**Target:** the TonB C-terminal domain-containing protein from Myxococcota (possibly one domain of it).

Target sequence: MSKARPARLIWPKRTAETDQGTLVVLILSVDHDGFVTGVRRKGGSPRRRDEQAADAAWKFRYDPARDHDGRPIASKVDQPVVVL
Starting binder, a 68-residue minibinder: SGMEISVNVPEDEDGDGIVAIPTNLSLSERQVIAIARFAVERVARGERTESPAFQRALDRFVRRLRAQ

In silico complex, binder last:
């Protein structure tokens, strides 16, 4: 059995004005086609950065998790995201 | 044995500093932020995330972080 792996992620364009980083860990529901079908934040009251990470996560794509026979299955992924 | 690291930097030109890190790594928050900064700084200088040179540089950087 293999876990879902990112196939395409949203990447920021870096500017010189800031180097702050906020780590947000999301719990993503990933379907058997590799699409994100649910996004939840881990813990706490939502921050603006949490909302930014969550909004971007709907655009993520994964190679889906697979069972022992190699068939793609739905799964949940803890996805760390840095908002710079 | 060797460690294979994959990090994707967003393709969109209007990125807001959002970097996703592989979930199969045992990394601290400080280490994850350092990886994101490393990737963004190289992309800002024109490196492409799919290039083998970028991926090798990223892999070396992550290995050094884990060795600290």
């Amino acid at each position: 059995m293999s876990k879902a792996r990112p196939a395409r992620l949203i990447w920021p364009k870096r500017t010189a004005e800031t180097d702050q980083g906020t780590l947000v860990v999301l719990i993503l529901s990933v379907d058997h086609d590799g699409f994100v079908t649910g996004v939840r934040r881990k813990g706490g009251s939502p921050r603006r950065r949490d909302e930014q990470a969550a909004d971007a996560a709907w655009k993520f794509r994964y190679d889906p998790a697979r069972d022992h026979d190699g068939r793609p299955i739905a799964s949940k992924v803890d996805q760390p995201v840095v908002v710079l | 044995s060797g460690m294979e690291i994959s990090v994707n930097v967003p393709e969109d030109e209007d990125g807001d500093g959002i970097v996703a890190i592989p979930t199969n790594l045992s990394l601290s928050e400080r280490q994850v932020i350092a990886i994101a900064r490393f990737a963004v700084e190289r992309v800002a200088r024109g490196e492409r995330t799919e290039s083998p040179a970028f991926q090798r540089a990223l892999d070396r950087f992550v290995r050094r972080l884990r060795a600290q």

All structures and outcomes here were computed, not measured, so real binding could differ.

### Trial 1: E13V

The first mutation swapped a charged residue for a greasy one in the loop between the binder's two strands. The starting design had no reliably placed pose, so E13's contacts were unknown. The calculation disfavored E13V, and the starting design stayed the incumbent. V13 had no trustworthy placement either, so the contacts offer no explanation.

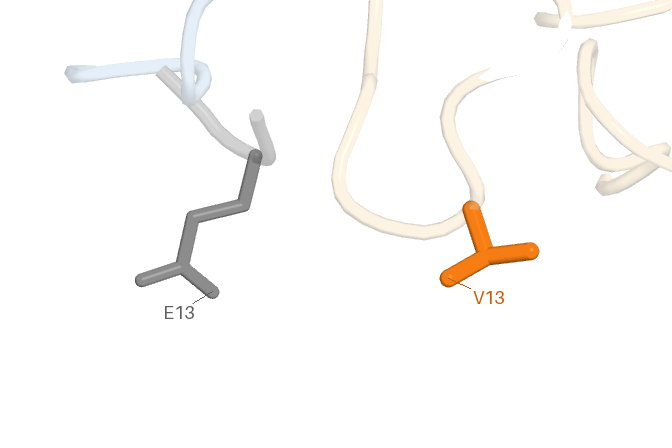
Close-up of the binder's E13V, old side chain gray and new one orange, with the old binder laid onto the new pose; target residues would be blue, but none is close enough to be drawn. The close-ups each come from a single predicted structure, whose polar contacts are dashed; a bond that most other predictions lack is treated as absent in the text.

### Trial 2: G17P

G17 opens the binder's second strand, and its contacts were also unknown. G17P was favored by the calculation and became the incumbent. P17 lay against the target's L84 and shared a backbone-to-backbone hydrogen bond with it. A likely reason is that proline offers L84 a nonpolar surface that glycine lacks.

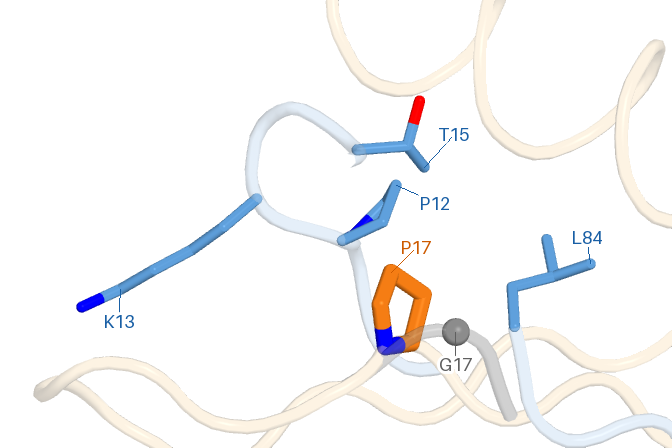
Close-up of the binder's G17P with the target's P12, K13, T15 and L84.

### Trial 3: V7I

V7, in the binder's first strand, held no lasting contact with the target. The calculation neither favored nor disfavored V7I, so the incumbent stayed. I7 made no lasting contact either, though the pose shifted and the binder's R37 gained a hydrogen bond to the backbone of the target's Q20. The two side chains are much alike and neither engages the target, which probably explains the tie.

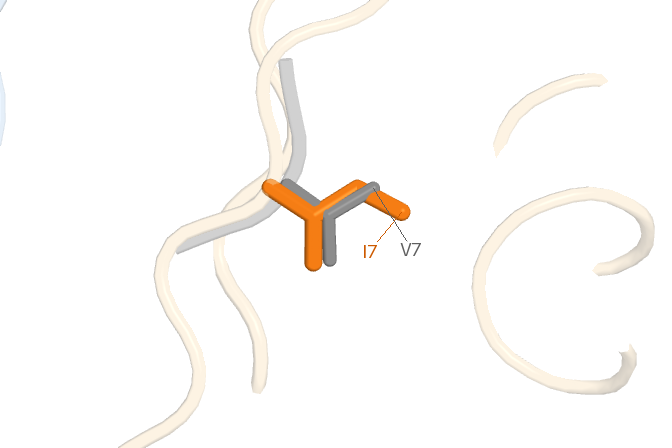
Close-up of the binder's V7I, with the old binder laid onto the new pose; no target residue is close enough to be drawn.

### Trial 4: T23I + E50W

T23, at the end of the binder's second strand, rested on the target's P80. E50, in the loop after the first helix, had no stable partner. Together the mutations were strongly disfavored by the calculation, and the incumbent was kept. The variant had no dependable pose, so there are no new contacts to read and no way to divide the blame.

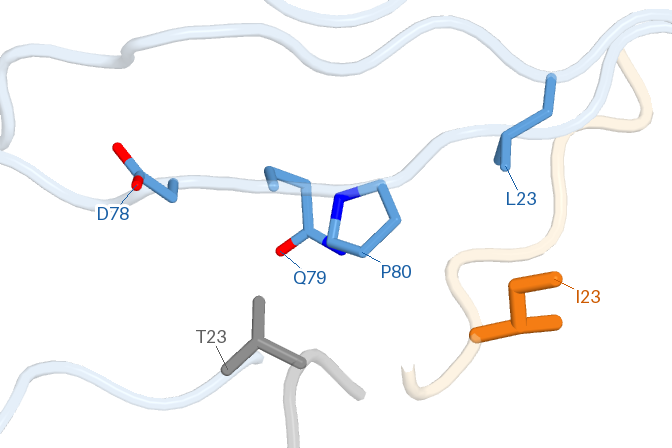
Close-up of the binder's T23I, the variant laid onto the earlier design's pose, with the target's L23, D78, Q79 and P80.

### Trial 5: E4R + N8Q

E4, near the binder's N-terminus, had no stable target contact, and N8 in the first strand only grazed the target's A56. The calculation favored the pair, which became the incumbent. R4 formed a salt bridge with the target's D63. Q8 lay against A56 and hydrogen-bonded to its backbone, while the binder's D16 gained a salt bridge with the target's R48. Opposite charge at R4 and a longer polar side chain at Q8 may both have helped, but this trial can't separate them.

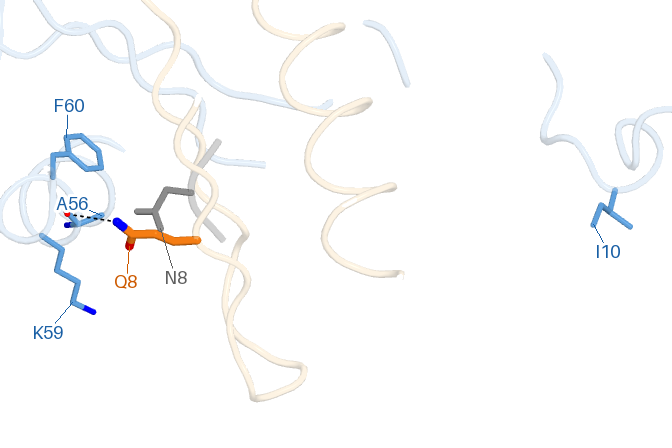
Close-up of the binder's N8Q with the target's I10, A56, K59 and F60.

### Trial 6: Q8K + E29D

Q8 had the A56 contacts just described, and E29, in the binder's first helix, sat against the target's L23. The pair was disfavored by the calculation, leaving the incumbent in place. D29 still touched L23, and R37 picked up contact with the target's Q20. K8, however, lost the A56 contacts and ended up near the target's K59. Repulsion between two positive charges is a plausible cause, though E29D was not tested alone.

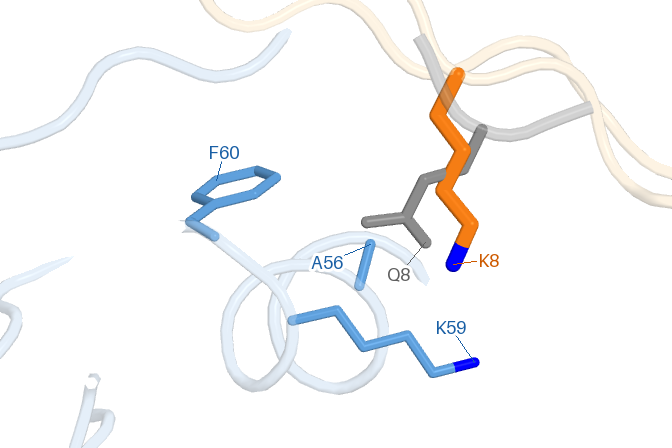
Close-up of the binder's Q8K with the target's A56, K59 and F60.

### Trial 7: T23N + A36Y

T23 now rested on the target's Q79 and P80, while A36, in the first helix, sat against the target's V82. This combination was strongly disfavored by the calculation, so the incumbent carried on. The pose was again unreliable. Tyrosine may be too bulky where alanine fitted, but the trial doesn't show which mutation did the damage.

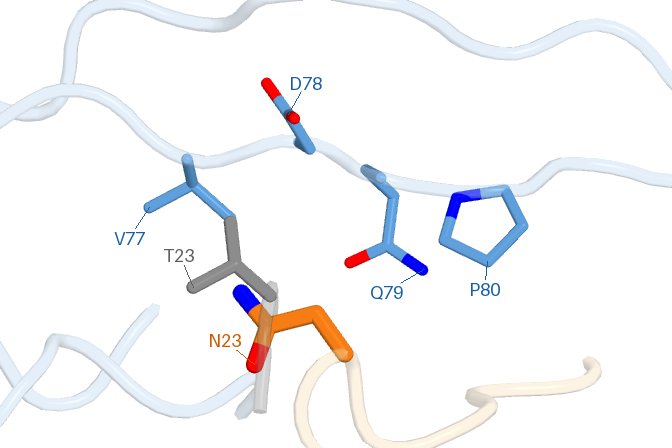
Close-up of the binder's T23N with the target's V77, D78, Q79 and P80.

### Trial 8: R4K

R4 held the salt bridge with the target's D63. Replacing it with lysine left the calculation indifferent, and the incumbent remained. K4 had no lasting target contact, and the pose shifted. Since losing the modelled salt bridge cost nothing visible, that bridge probably contributes little to the predicted binding.

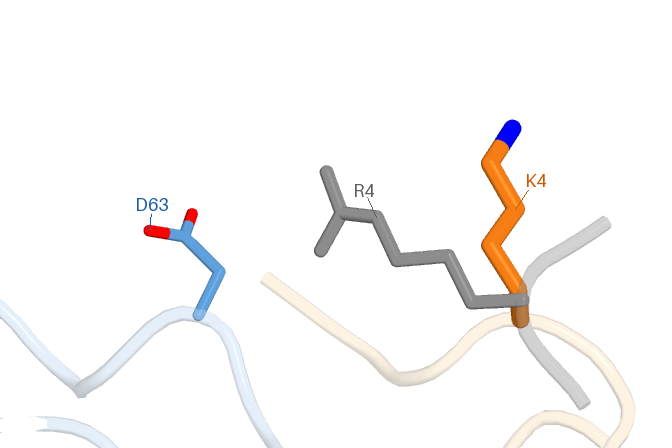
Close-up of the binder's R4K with the target's D63.

### Trial 9: P17R

P17 contributed its nonpolar surface and a backbone hydrogen bond, both at the target's L84. P17R was strongly disfavored by the calculation, and the incumbent held. R17 kept both contacts, and the binder's I18 gained one with the target's A53. But the pose shifted, and the neighboring D16 lost its salt bridges with the target's R48 and R49 as well as its contact with L84. A positive charge next to D16 may have upset its pairing with those arginines.

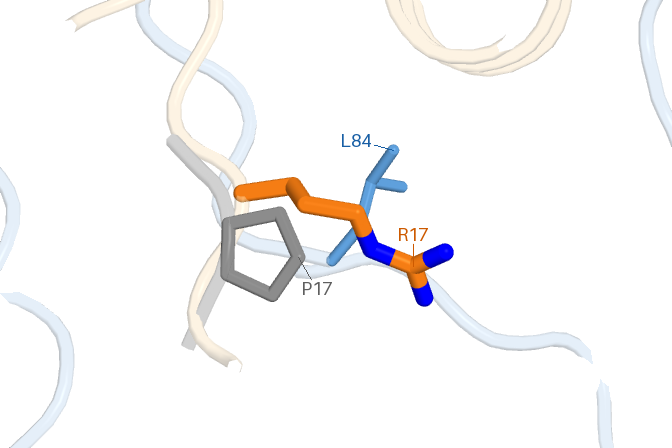
Close-up of the binder's P17R with the target's L84.

### Trial 10: V32L

V32, in the binder's first helix, only brushed the target's L23 and V82. The calculation favored V32L, making it the new incumbent. After a shift in pose, L32 settled firmly against L23. The larger nonpolar side chain probably covers that leucine better.

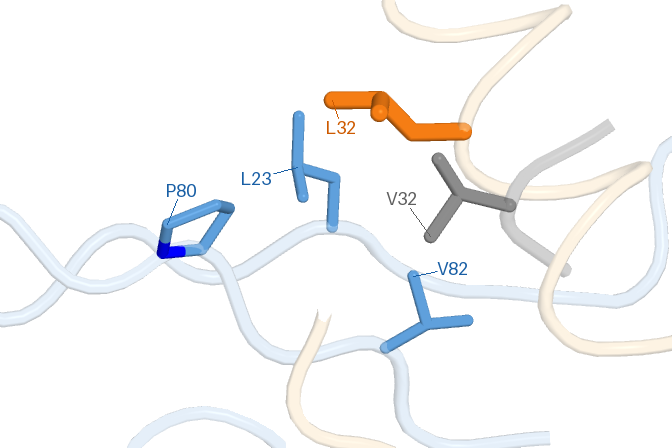
Close-up of the binder's V32L with the target's L23, P80 and V82.

### Trial 11: P10I

P10, in the binder's first strand, made only slight contact with the target's W11. P10I was favored by the calculation and took over as the incumbent. The pose shifted, and I10 lay against the target's A56, K59 and F60. Q8 moved too, touching F60 and hydrogen-bonding to the backbone of R61 instead of A56. E11's backbone gained a hydrogen bond to K59, while D16 lost its salt bridge with R49. The added nonpolar contact at I10 is the likeliest reason.

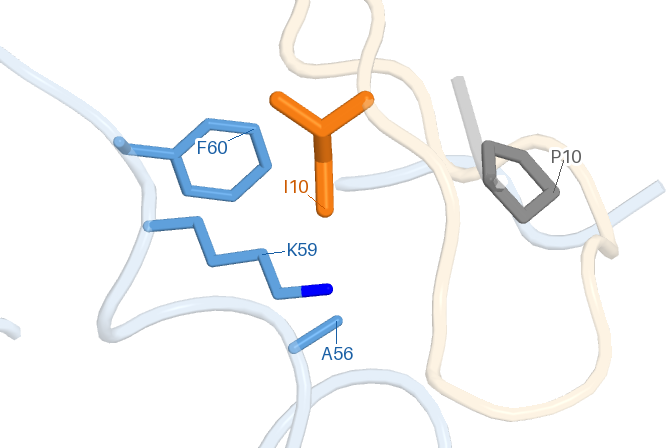
Close-up of the binder's P10I, with the old binder laid onto the new pose, and the target's A56, K59 and F60.

### Trial 12: D16E + I33V

D16, in the binder's second strand, hydrogen-bonded to the target's Q52. I33, in the first helix, sat against the target's G21 and V82. The calculation saw no real difference, so the incumbent stayed. E16 moved to the target's P12, V33 kept both of I33's contacts, and the binder's V43 reached W11. Both swaps preserve the chemical character of the side chain, which may be why the pair was tolerated.

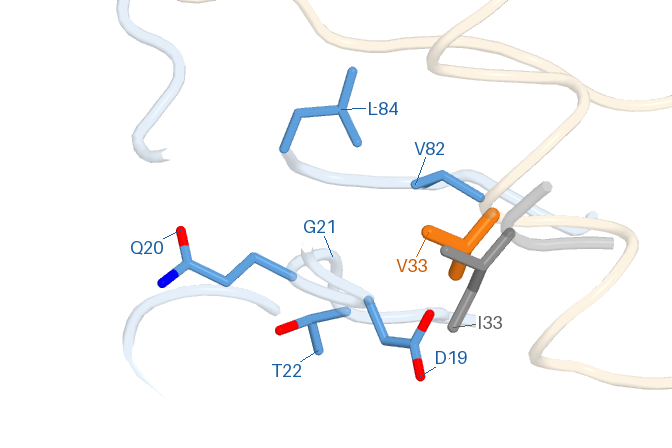
Close-up of the binder's I33V with the target's D19, Q20, G21, T22, V82 and L84.

### Trial 13: R45A

R45, late in the binder's first helix, had no stable contact with the target. R45A was neither favored nor disfavored by the calculation, and the incumbent was unchanged. A45 had no stable contact either, which fits a position outside the modelled interface.

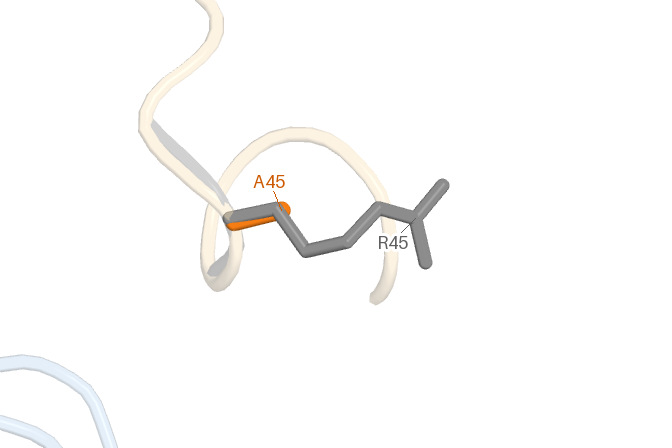
Close-up of the binder's R45A; no target residue is close enough to be drawn.

### Trial 14: Q8G

Q8 was touching the target's F60 and hydrogen-bonding to the backbone of R61. The calculation disfavored Q8G, so the incumbent survived. The pose shifted and G8 kept no lasting contact. Glycine has no side chain to replace what glutamine supplied, and this time the mutation stood alone.

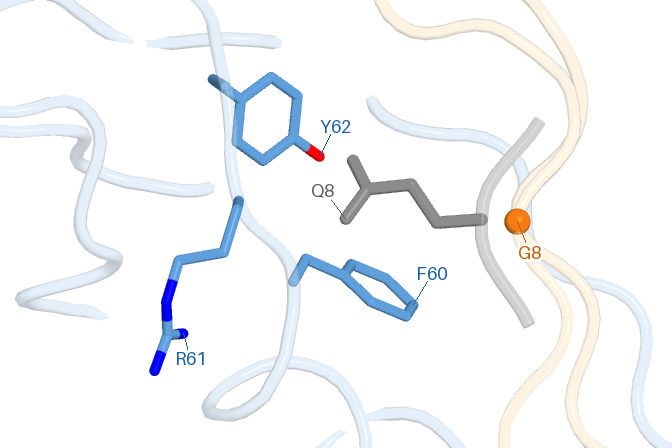
Close-up of the binder's Q8G with the target's F60, R61 and Y62.

### Trial 15: Q8E + P52A

Q8 had the same F60 and R61 contacts, while P52, in the binder's second helix, had no steady one. The pair was strongly disfavored by the calculation, and the incumbent stood. Neither E8 nor A52 made a lasting contact, and the binder's A20 lost its hold on the target's Q79. The loss of Q8's contacts probably mattered, as in Q8G, but P52A can't be ruled out as a contributor.

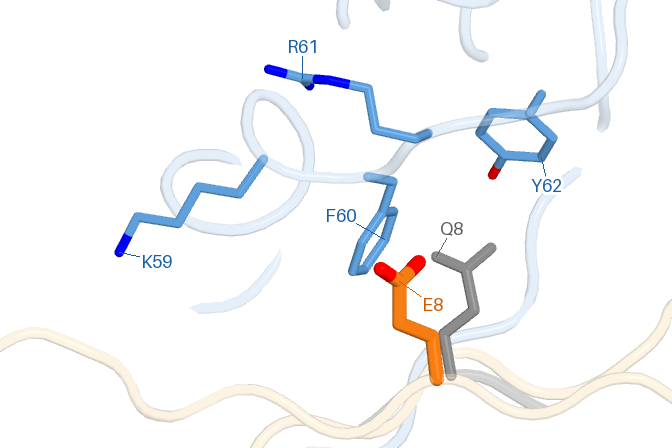
Close-up of the binder's Q8E with the target's K59, F60, R61 and Y62.

### Trial 16: P17I

P17 now lay against the target's W11 and L84. With P17I the calculation called it even, and the incumbent kept its place. I17 had a backbone-to-backbone hydrogen bond with L84 but no lasting side-chain contact. The pose shifted, D16 regained its salt bridge with R49, and E11's backbone lost its hydrogen bond to K59. These gains and losses may roughly cancel.

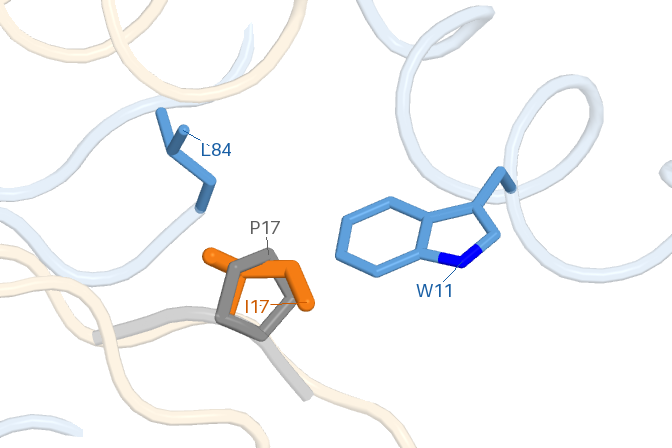
Close-up of the binder's P17I with the target's W11 and L84.

### Trial 17: A20P

A20, in the middle of the binder's second strand, touched the target's F60 and Q79. A20P was disfavored by the calculation, so the incumbent remained. P20 kept both contacts, and I18 gained one with F60, while I10 lost A56. That single loss explains the result only weakly; proline's rigidity within a strand may also play a part.

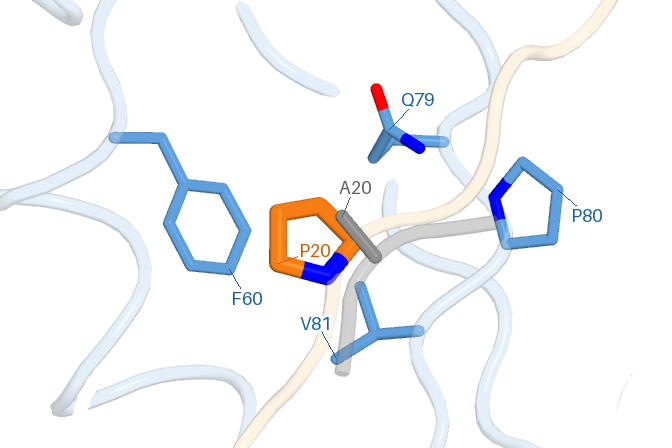
Close-up of the binder's A20P with the target's F60, Q79, P80 and V81.

### Trial 18: E11R + P22G

E11, in the binder's first strand, lay against the target's L9 and W11, and its backbone hydrogen-bonded to K59. P22, late in the second strand, just grazed the target's P80. The calculation favored the pair, which became the incumbent. R11 made only marginal contact with K59, and G22 with Q79. T23 lost P80, while D16 regained its salt bridge with R49. That salt bridge is the one clear gain, so the contacts explain little, and the credit can't be divided.

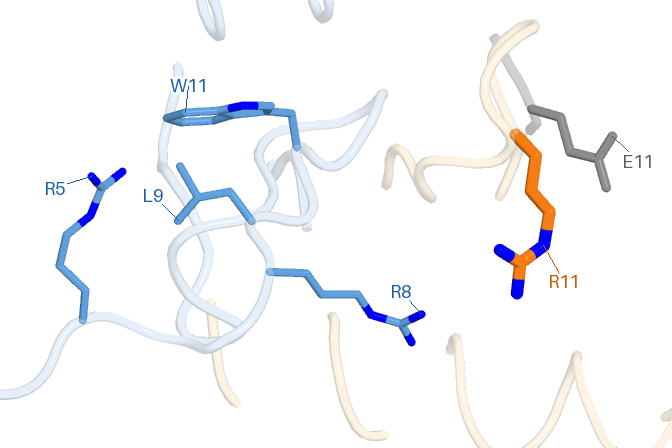
Close-up of the binder's E11R with the target's R5, R8, L9 and W11.

### The overall best

The design from trial 18 finished as the best, strongly favored by the calculation over the starting design. It carries E4R, N8Q, P10I, E11R, G17P, P22G and V32L.

Final binder sequence: SGMRISVQVIRDEDGDPIVAIGTNLSLSERQLIAIARFAVERVARGERTESPAFQRALDRFVRRLRAQ

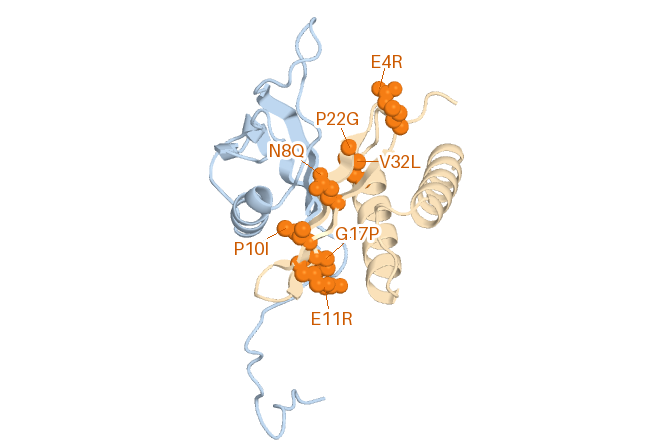
The whole final complex, target pale blue and binder pale orange, with the side chains that differ from the start shown as orange spheres.

### What this target wants from a binder

The predictions favor a binder whose second strand runs along the target's strand at Q79 to V83 and on to L84. In the final model, P17, V19 and I21 make backbone hydrogen bonds there. Position 17 should be nonpolar: proline and isoleucine scored alike, while arginine was strongly disfavored. At position 20, keep the small alanine rather than proline.

The binder's first strand meets the target's A56, K59 and F60. Position 10 favors a greasy isoleucine over proline. Position 8 favors glutamine, since glycine alone was disfavored; lysine and glutamate also fared badly, though each came with a second mutation.

The binder's first helix needs nonpolar side chains. Leucine at 32 suits the target's L23, and isoleucine at 33 covers G21 and V82, with valine apparently tolerated. A36 fits against V82, and a tyrosine there is a risk, though it was tested only alongside T23N. T23 itself is best left alone, with the same caution, as both of its mutations came with partners.

An acidic residue at position 16 can pair with the target's R49 and hydrogen-bond to Q52, so avoid placing positive charge beside it. Positions 7 and 45 seem to matter little, and at position 4 arginine and lysine came out even.